# Substitutions in an antibody Fv against a Lar family restriction alleviation protein

Our target is a restriction alleviation protein of the Lar family: MTVCRLCQAEPMLMTKPETDGVISFYVYYVECSGCGVGTKRFSEQSLTADEAIQNAQDQWELMNKVDS

We start from this Fv, with its heavy chain (HC) and light chain (LC) each numbered sequentially: VH: EVQLVQSGGDLVQPGGSLRLSCAVSGFTVSSYSMTWVRQAPGRGLEWVSLINPKGNIFYADSVKGRFTISRDNSKNTLYLQMNSLRVEDTAVYYCARSLSDDSNFDALAYWGQGTLVTVSS VL: DIQMTQSPSALSASVGDRVTITCQASQDIFEFLNWYQQKPGKAPKLLIYDADKLHTGVPSRFSGGGSGTDFTFTISSLQPEDIATYYCHQYFNIPWTFGQGTKVELK

Co-folded model of the target and the binder:
């Protein structure tokens, strides 16, 4: 996994419960262990868990490419 | 109810110092990312500084080494210490809270009323 | 630094008109873009976050779209209370940067 573009620390996959006021669901995102910068939140409301995790990891890699 | 109440704005000479305060209520100041944004008279918005819940701090290059962001949980207050002030630091300063209570970068969902800092001979 | 360019810088429109403002980033910022409304003498107010998400309590006539480098902000039917300056804001990378603003006036 690519290290954080801002502080060079390792990324972590985060899983959190959220609510829209009616139902609860999980959201998934990747964040830097050092500074907390990360991807957008991908929700089980619209995706399977595996899709949300993969989307978070894919976005993290695109965000932290060295040449970009 | 989320509220951000600002104070500490003044007229100062170049080279002077000020401390701006942003007293918050309805949330704990250390639970959200807190941001300072400034707006020179008749101009657009400029990001100044950010402190996140993990305690990571970021500054705009134009203020590094002169400004210090901090917070005091016992007073539920965000501060901006401004030293070595210059005429170009003249602006309305806003404090703002992030949308989410995590350390990720986020939108600025709640804003203080602004306080004017004037740096003039 | 990521530069944000808004178009137009100013516009005049009548009540009921569709108003569209664009914002262009100097590099890919994905969906990490917000829109703020500012009235004279007031703090900015968050309208749209993450390109297309409506903040709580914001009227549904406001919407946003786009990703990558090209973003749009739309008022579907302009109301008198929508007279303000509008700013886009990228938060993908520090320093966070704002567009220069778009002043919306009644004709």
């Amino acid at each position: 996994m690519t290290v954080c573009r801002l502080c060079q620390a390792e990324p972590m996959l985060m899983t959190k419960p959220e609510t829209d006021g009616v139902i609860s669901f999980y959201v998934y995102y990747v964040e830097c262990s050092g500074c907390g910068v990360g991807t957008k939140r991908f929700s089980e409301q619209s995706l399977t868990a595996d899709e949300a995790i993969q989307n978070a990891q894919d976005q993290w890699e695109l965000m932290n490419k060295v040449d970009s | 109810e989320v509220q951000l109440v600002q104070s500490g704005g003044d007229l100062v000479q170049p080279g002077g110092s000020l401390r701006l305060s942003c007293a918050v209520s309805g949330f704990t100041v250390s639970s959200y990312s807190m941001t300072w944004v400034r707006q020179a008279p008749g101009r657009g918005l400029e990001w100044v500084s950010l402190i996140n819940p993990k305690g990571n701090i970021f500054y705009a290059d134009s203020v590094k080494g002169r400004f210090t962001i901090s917070r005091d949980n016992s007073k539920n207050t965000l501060y901006l210490q401004m030293n070595s002030l210059r005429v170009e630091d003249t602006a309305v300063y806003y404090c703002a809270r992030s949308l989410s209570d995590d350390s990720n970068f986020d939108a600025l969902a709640y804003w203080g009323q602004g306080t004017l800092v004037t740096v003039s001979s | 630094d990521i530069q944000m360019t808004q178009s137009p810088s100013a516009l005049s429109a009548s009540v009921g008109d569709r108003v569209t403002i664009t914002c262009q980033a100097s590099q890919d910022i994905f969906e990490f873009l917000n829109w703020y409304q500012q009235k004279p003498g007031k703090a900015p107010k968050l309208l749209i976050y993450d390109a297309d998400k409506l903040h709580t309590g914001v009227p549904s006539r406001f919407s946003g779209g786009g990703s990558g480098t090209d973003f749009t902000f739309t008022i579907s039917s302009l109301q008198p209370e929508d007279i303000a300056t509008y700013y886009c804001h990228q938060y993908f990378n520090i320093p966070w940067t704002f567009g220069q603003g778009t002043k919306v006036e009644l004709k």

All the structures and binding effects we discuss are computed predictions, not measurements.

## HC Ser100 to Pro and HC Asp106 to Gly

Our first candidate changes two CDR-H3 residues, neither in steady contact with the target. The predicted effect is negative, so we keep the parent sequence. The new residues make no steady contact either, but HC Asp102 loses its salt bridge to target Arg41, and HC Phe105 leaves target Leu6. Proline restricts a backbone and glycine loosens it, so the pair may reshape the loop.

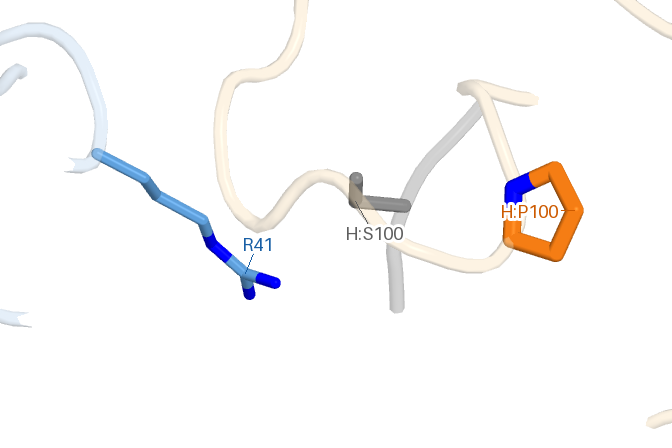
HC Ser100 to Pro near target Arg41, with the old side chain gray, the new one orange and target residues blue. Dashes in these pictures mark polar contacts in a single prediction; only those that persist from model to model count as bonds in the text.

## HC Asp106 to Pro and LC Glu31 to Ser

HC Asp106, again, has no steady partner, while LC Glu31, in CDR-L1, lies against target Lys40 and hydrogen-bonds to target Gln59. The modelled interface deteriorates sharply, and we discard the pair. The Fv can no longer be placed reliably. Serine lacks glutamate's reach and charge, and proline may distort CDR-H3; either could be responsible.

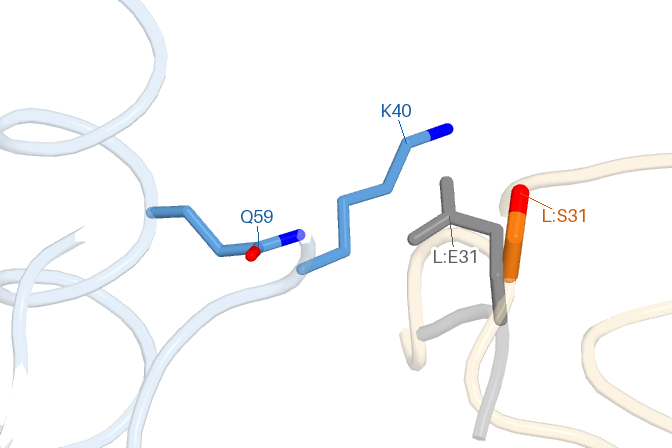
LC Glu31 to Ser, with target Lys40 and Gln59.

## LC Asn93 to Ser

Here we shorten a CDR-L3 side chain that hydrogen-bonds to target Arg5. This is predicted to weaken binding, and asparagine stays. The candidate's position on the target is uncertain, so we can only suggest that serine is too short to make the same bond.

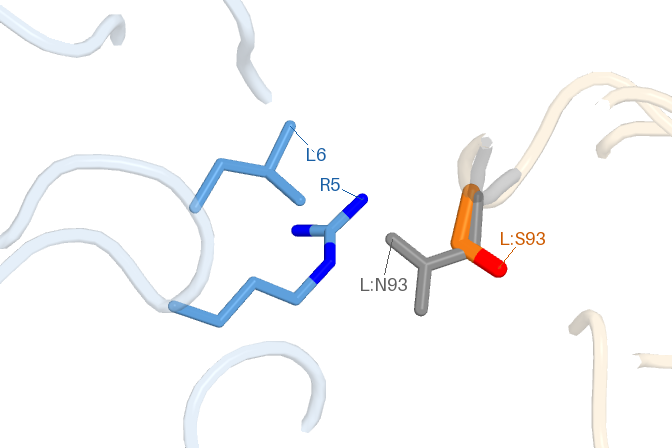
LC Asn93 to Ser, overlaid on the parent's pose beside target Arg5 and Leu6.

## HC Ser103 to Arg

This CDR-H3 serine rests against target Gly36. With arginine in its place, the modelled interface improves, and the candidate becomes our parent sequence.

Look at the new partner: HC Arg103 lies against target Arg41, despite their like charges. Next door, HC Asp102 gains a salt bridge to target Lys16, though it also nears the acidic target Glu18, and HC Asn104 lets go of target Val37 and Gly38. Arginines can stack their flat guanidinium groups, and such an interaction, with the neighbouring aspartate tempering the repulsion, might explain the gain.

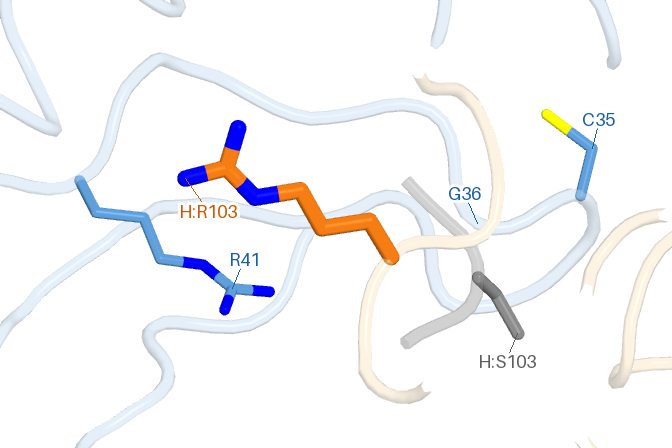
HC Ser103 to Arg, with target Cys35, Gly36 and Arg41.

## HC Arg103 to Lys and LC Glu31 to His

Now we exchange the arginine lying against target Arg41, along with the glutamate that meets target Lys40 and Gln59. The predicted effect is strongly negative, and neither substitution is kept. The lysine only grazes target Arg41, and the histidine only grazes target Lys40. Lysine has no guanidinium and histidine no negative charge, but we cannot tell which loss matters more.

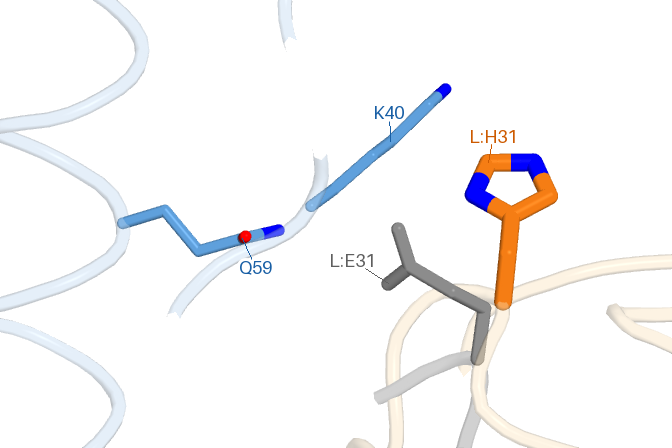
LC Glu31 to His, with target Lys40 and Gln59.

## HC Lys54 to Glu

In CDR-H2, this lysine hydrogen-bonds to the backbone of target Ser33 and lies along target Cys35 and Gly36. Reversing its charge is predicted to weaken binding, so the parent sequence stands. Glutamate finds no lasting contact, and HC Asn56 slips off target Cys35. Lysine can donate a hydrogen bond to a backbone carbonyl, whereas a carboxylate cannot, which is a likely explanation.

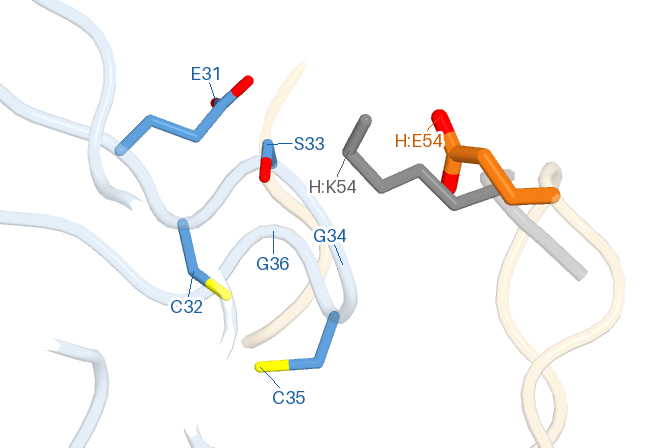
HC Lys54 to Glu beside the target stretch from Glu31 to Gly36.

## HC Asn56 to Ile and LC Phe32 to Pro

HC Asn56 sits against target Cys35, and LC Phe32 covers target Thr39 and Met63. With both replaced, the modelled interface deteriorates badly, and we drop the candidate. No dependable binding arrangement emerges. Trading an aromatic ring for proline could cost both packing and CDR-L1 shape, but the isoleucine's own effect remains unknown.

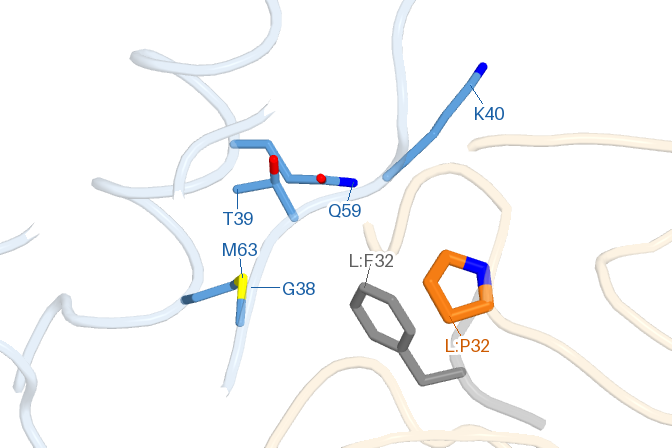
LC Phe32 to Pro, with target Thr39, Lys40, Gln59 and Met63.

## HC Asp102 to Ser and LC Phe92 to Trp

HC Asp102 forms salt bridges with target Lys16 and Arg41. LC Phe92 lies against target Arg5 and Met63, and its backbone hydrogen-bonds to that arginine. Together, the substitutions are predicted to weaken binding greatly, and we retain neither. With the Fv's placement unresolved, we can only suspect the lost charge, crowding by the larger ring, or both.

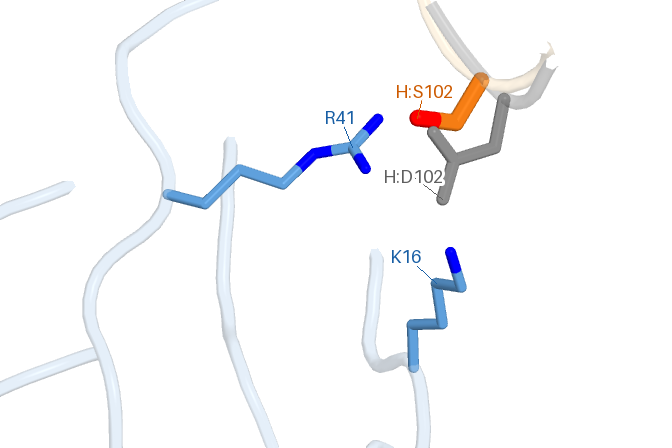
HC Asp102 to Ser, overlaid on the parent's pose beside target Lys16 and Arg41.

## HC Phe58 to Ile

This CDR-H2 ring only brushes target Cys35. The predicted effect of isoleucine is strongly negative, so phenylalanine remains. Isoleucine has no steady hold on the target, while HC Lys54 loses target Gly36 and HC Asn56 loses target Cys35. The ring's own contact seems too small to explain this; perhaps it supports its neighbours.

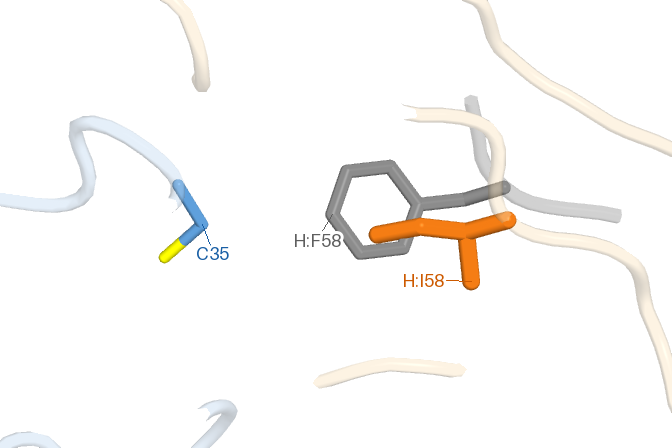
HC Phe58 to Ile, with target Cys35.

## HC Asn52 to Glu

Staying in CDR-H2, we replace an asparagine that hydrogen-bonds to the backbone of target Cys35. The modelled interface deteriorates, and the parent sequence is unchanged. Glutamate hardly reaches the cysteine, and the same neighbours, HC Lys54 and HC Asn56, again lose contacts. A longer, charged side chain probably fits poorly where a compact amide meets the backbone.

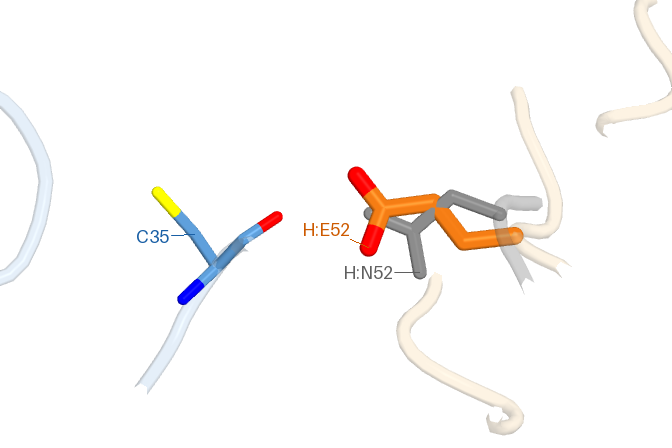
HC Asn52 to Glu, with target Cys35.

## HC Asn56 to Val and HC Ser98 to Gly

The asparagine contacts target Cys35, while the serine, in CDR-H3, has no steady target partner. This candidate is predicted to strengthen binding, and we carry both substitutions into the new parent sequence. Valine still rests on the cysteine, and glycine makes no steady contact. A small nonpolar group may suit the cysteine, or glycine may let CDR-H3 settle differently. The contacts do not tell us which deserves credit.

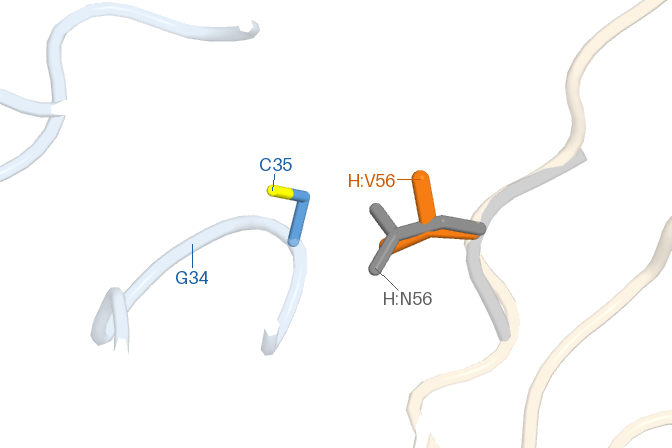
HC Asn56 to Val, with target Gly34 and Cys35.

## LC Glu31 to Thr and LC Asn93 to Glu

We return to the glutamate beside target Lys40 and Gln59, and the asparagine bonded to target Arg5. The modelled interface deteriorates markedly, so both original residues stay. Threonine retains only a glancing contact with target Lys40, as does the new glutamate with target Arg5, and HC Asp102 loses its salt bridge to target Arg41. The lost hydrogen bonds probably contribute. Notice that placing an acid near an arginine does not guarantee a salt bridge.

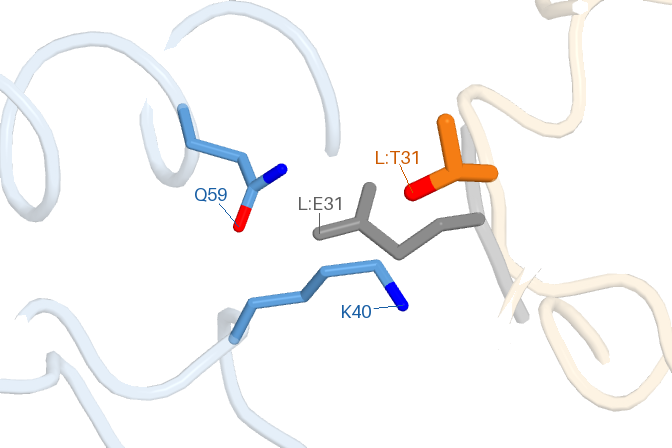
LC Glu31 to Thr, with target Lys40 and Gln59.

## HC Phe58 to Met and LC Phe92 to Pro

The HC ring sits at the edge of target Cys35; the LC residue engages target Arg5 and Met63. Replacing both has a strongly negative predicted effect, and we set the candidate aside. The modelling finds no trustworthy placement. Methionine may fail to support CDR-H2, as we suspected for isoleucine, while proline removes an aromatic surface and constrains CDR-L3.

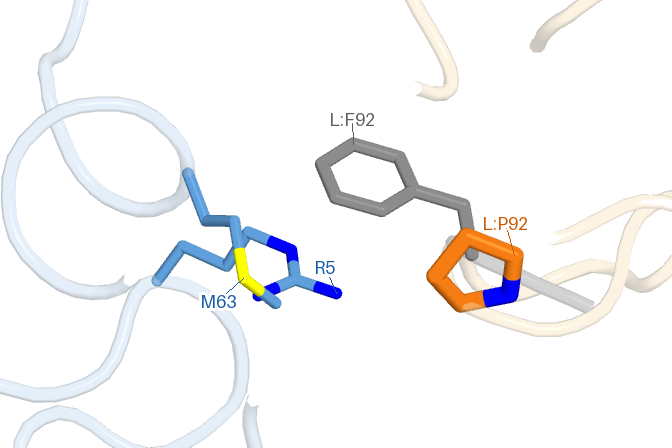
LC Phe92 to Pro, overlaid on the parent's pose beside target Arg5 and Met63.

## LC Asn93 to Gln

This time we lengthen the amide that bonds to target Arg5 by one methylene. The substitution is predicted to weaken binding and is not retained. Glutamine still makes the hydrogen bond, so the contacts do not explain the decline. Taken with the serine and glutamate candidates, it suggests that asparagine's particular length and geometry matter.

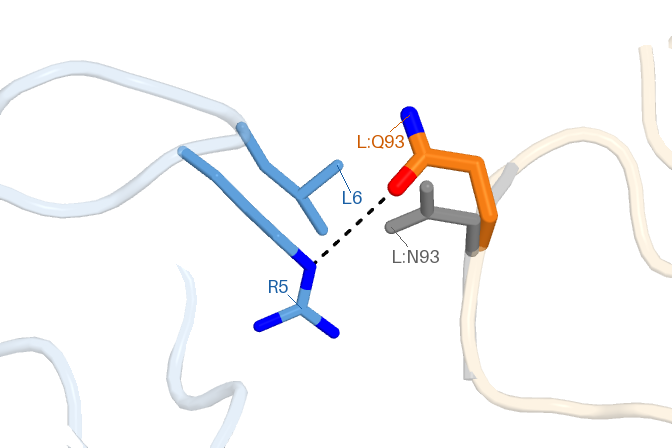
LC Asn93 to Gln, with target Arg5 and Leu6.

## HC Phe105 to Leu

This CDR-H3 ring spans target Leu6, Cys35, Gly36 and Val37. With leucine, the modelled interface deteriorates, and we keep phenylalanine. Only the contact with target Val37 survives. Being hydrophobic is apparently not enough: the patch seems to need the breadth of a ring.

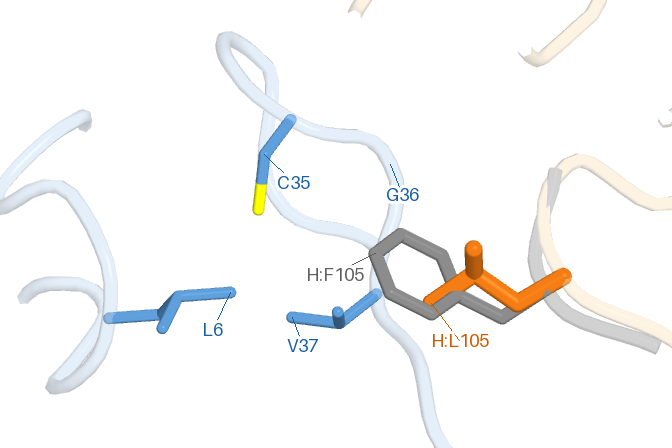
HC Phe105 to Leu, with target Leu6, Cys35, Gly36 and Val37.

## HC Asn104 to Arg and HC Phe105 to Gly

Here we replace that same ring together with its neighbour, which hydrogen-bonds to target Glu31 and rests on target Gly36. The predicted effect is heavily negative, leaving the parent sequence in place. Arginine merely skims target Cys35 and Gly36, glycine holds nothing steadily, and HC Lys54 loses its packing too. The leucine result makes the missing ring a plausible cause, though arginine may add to the damage.

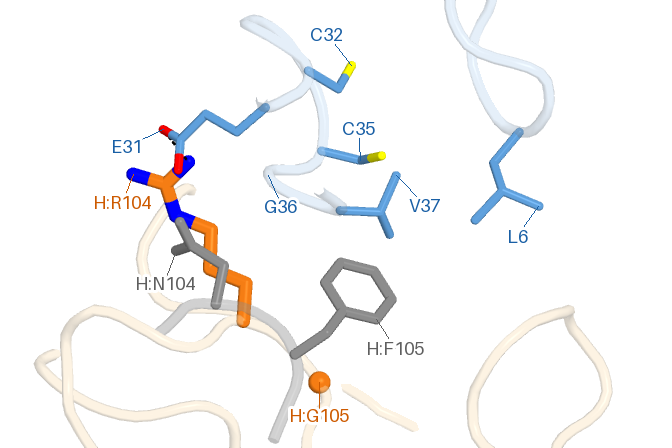
HC Asn104 to Arg and HC Phe105 to Gly, with target Leu6, Glu31 and Cys35 to Val37.

## HC Arg103 to Asp

Now we put a negative charge where arginine lies against the positive target Arg41. This is predicted to weaken binding substantially, so arginine stays. Instead of pairing with target Arg41, the aspartate sits on target Gly36, close to the like charge of target Glu31. HC Asp102 also loses its backbone hydrogen bond to target Arg41, and a new salt bridge from HC Asp101 to target Lys16 does not make up the loss. A short acid probably meets repulsion here and cannot reproduce arginine's packing.

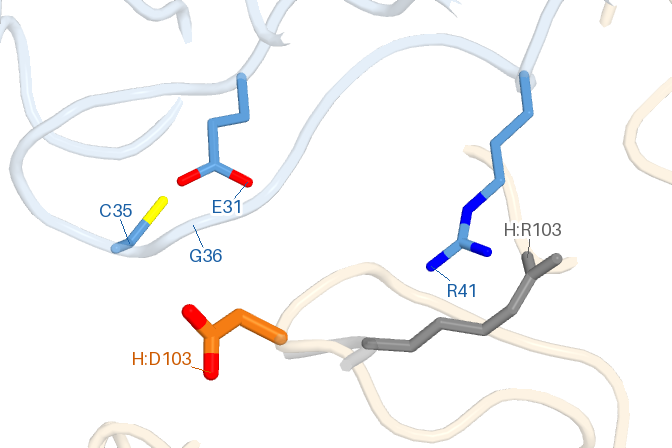
HC Arg103 to Asp, with target Glu31, Cys35, Gly36 and Arg41.

## HC Val56 to Asp

This substitution charges the side chain resting on target Cys35. The modelled interface deteriorates severely, and we keep valine. Aspartate still touches the cysteine, but HC Phe105 no longer does, and HC Asp102 loses its salt bridge to target Arg41. Since asparagine and valine are both accommodated, the likely problem is a charge partly shielded from water.

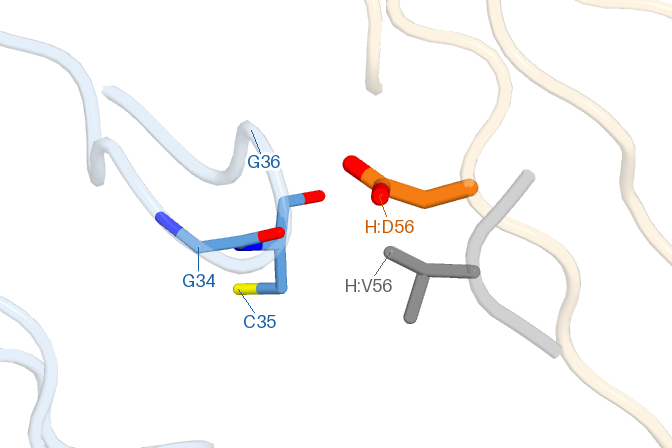
HC Val56 to Asp, with target Gly34, Cys35 and Gly36.

## The resulting Fv and what the predictions favor

Our best candidate carries HC Asn56 to Val, HC Ser98 to Gly and HC Ser103 to Arg: VH: EVQLVQSGGDLVQPGGSLRLSCAVSGFTVSSYSMTWVRQAPGRGLEWVSLINPKGVIFYADSVKGRFTISRDNSKNTLYLQMNSLRVEDTAVYYCARGLSDDRNFDALAYWGQGTLVTVSS VL: DIQMTQSPSALSASVGDRVTITCQASQDIFEFLNWYQQKPGKAPKLLIYDADKLHTGVPSRFSGGGSGTDFTFTISSLQPEDIATYYCHQYFNIPWTFGQGTKVELK

It is predicted to bind far better than the starting Fv, although its modelled interface is only moderately certain.

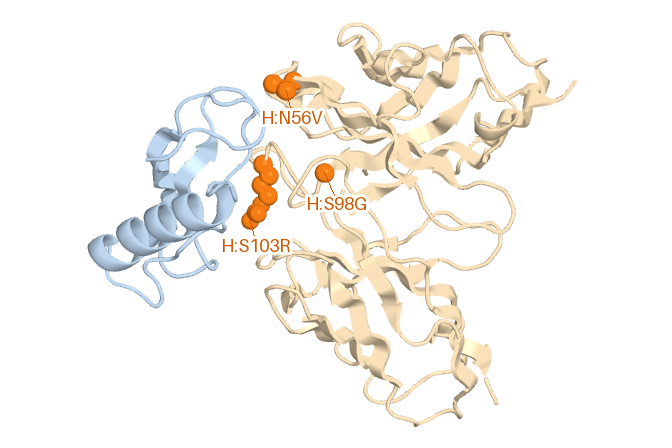
The final complex, with the target pale blue, the Fv pale orange and the substituted side chains as orange spheres.

So what does this target want? Around its Ser33 to Val37 loop, the predictions favor a compact amide at HC 52 and lysine at HC 54 for backbone hydrogen bonds, a small uncharged residue at HC 56, and phenylalanine at HC 58 and HC 105. Valine at HC 56 comes with glycine at HC 98, and is best kept with it. At target Arg41, they favor aspartate at HC 102 beside arginine at HC 103, with HC Asn104 bonding to target Glu31.

On the light chain, they favor asparagine at LC 93 for target Arg5. The model also has LC Glu31 meeting target Lys40 and Gln59, and LC Phe30, Phe32 and Phe92 gathered around target Met63. Our evidence there is thinner, because LC Phe30 is never varied and the others change only in pairs.

The predictions argue against acids at HC 52, 54, 56 and 103, and against shrinking the HC rings. Every candidate with a new proline also fares worse, though always alongside another substitution. Above all, they favor matching a side chain's shape and reach to its site over simply opposing the nearest charge.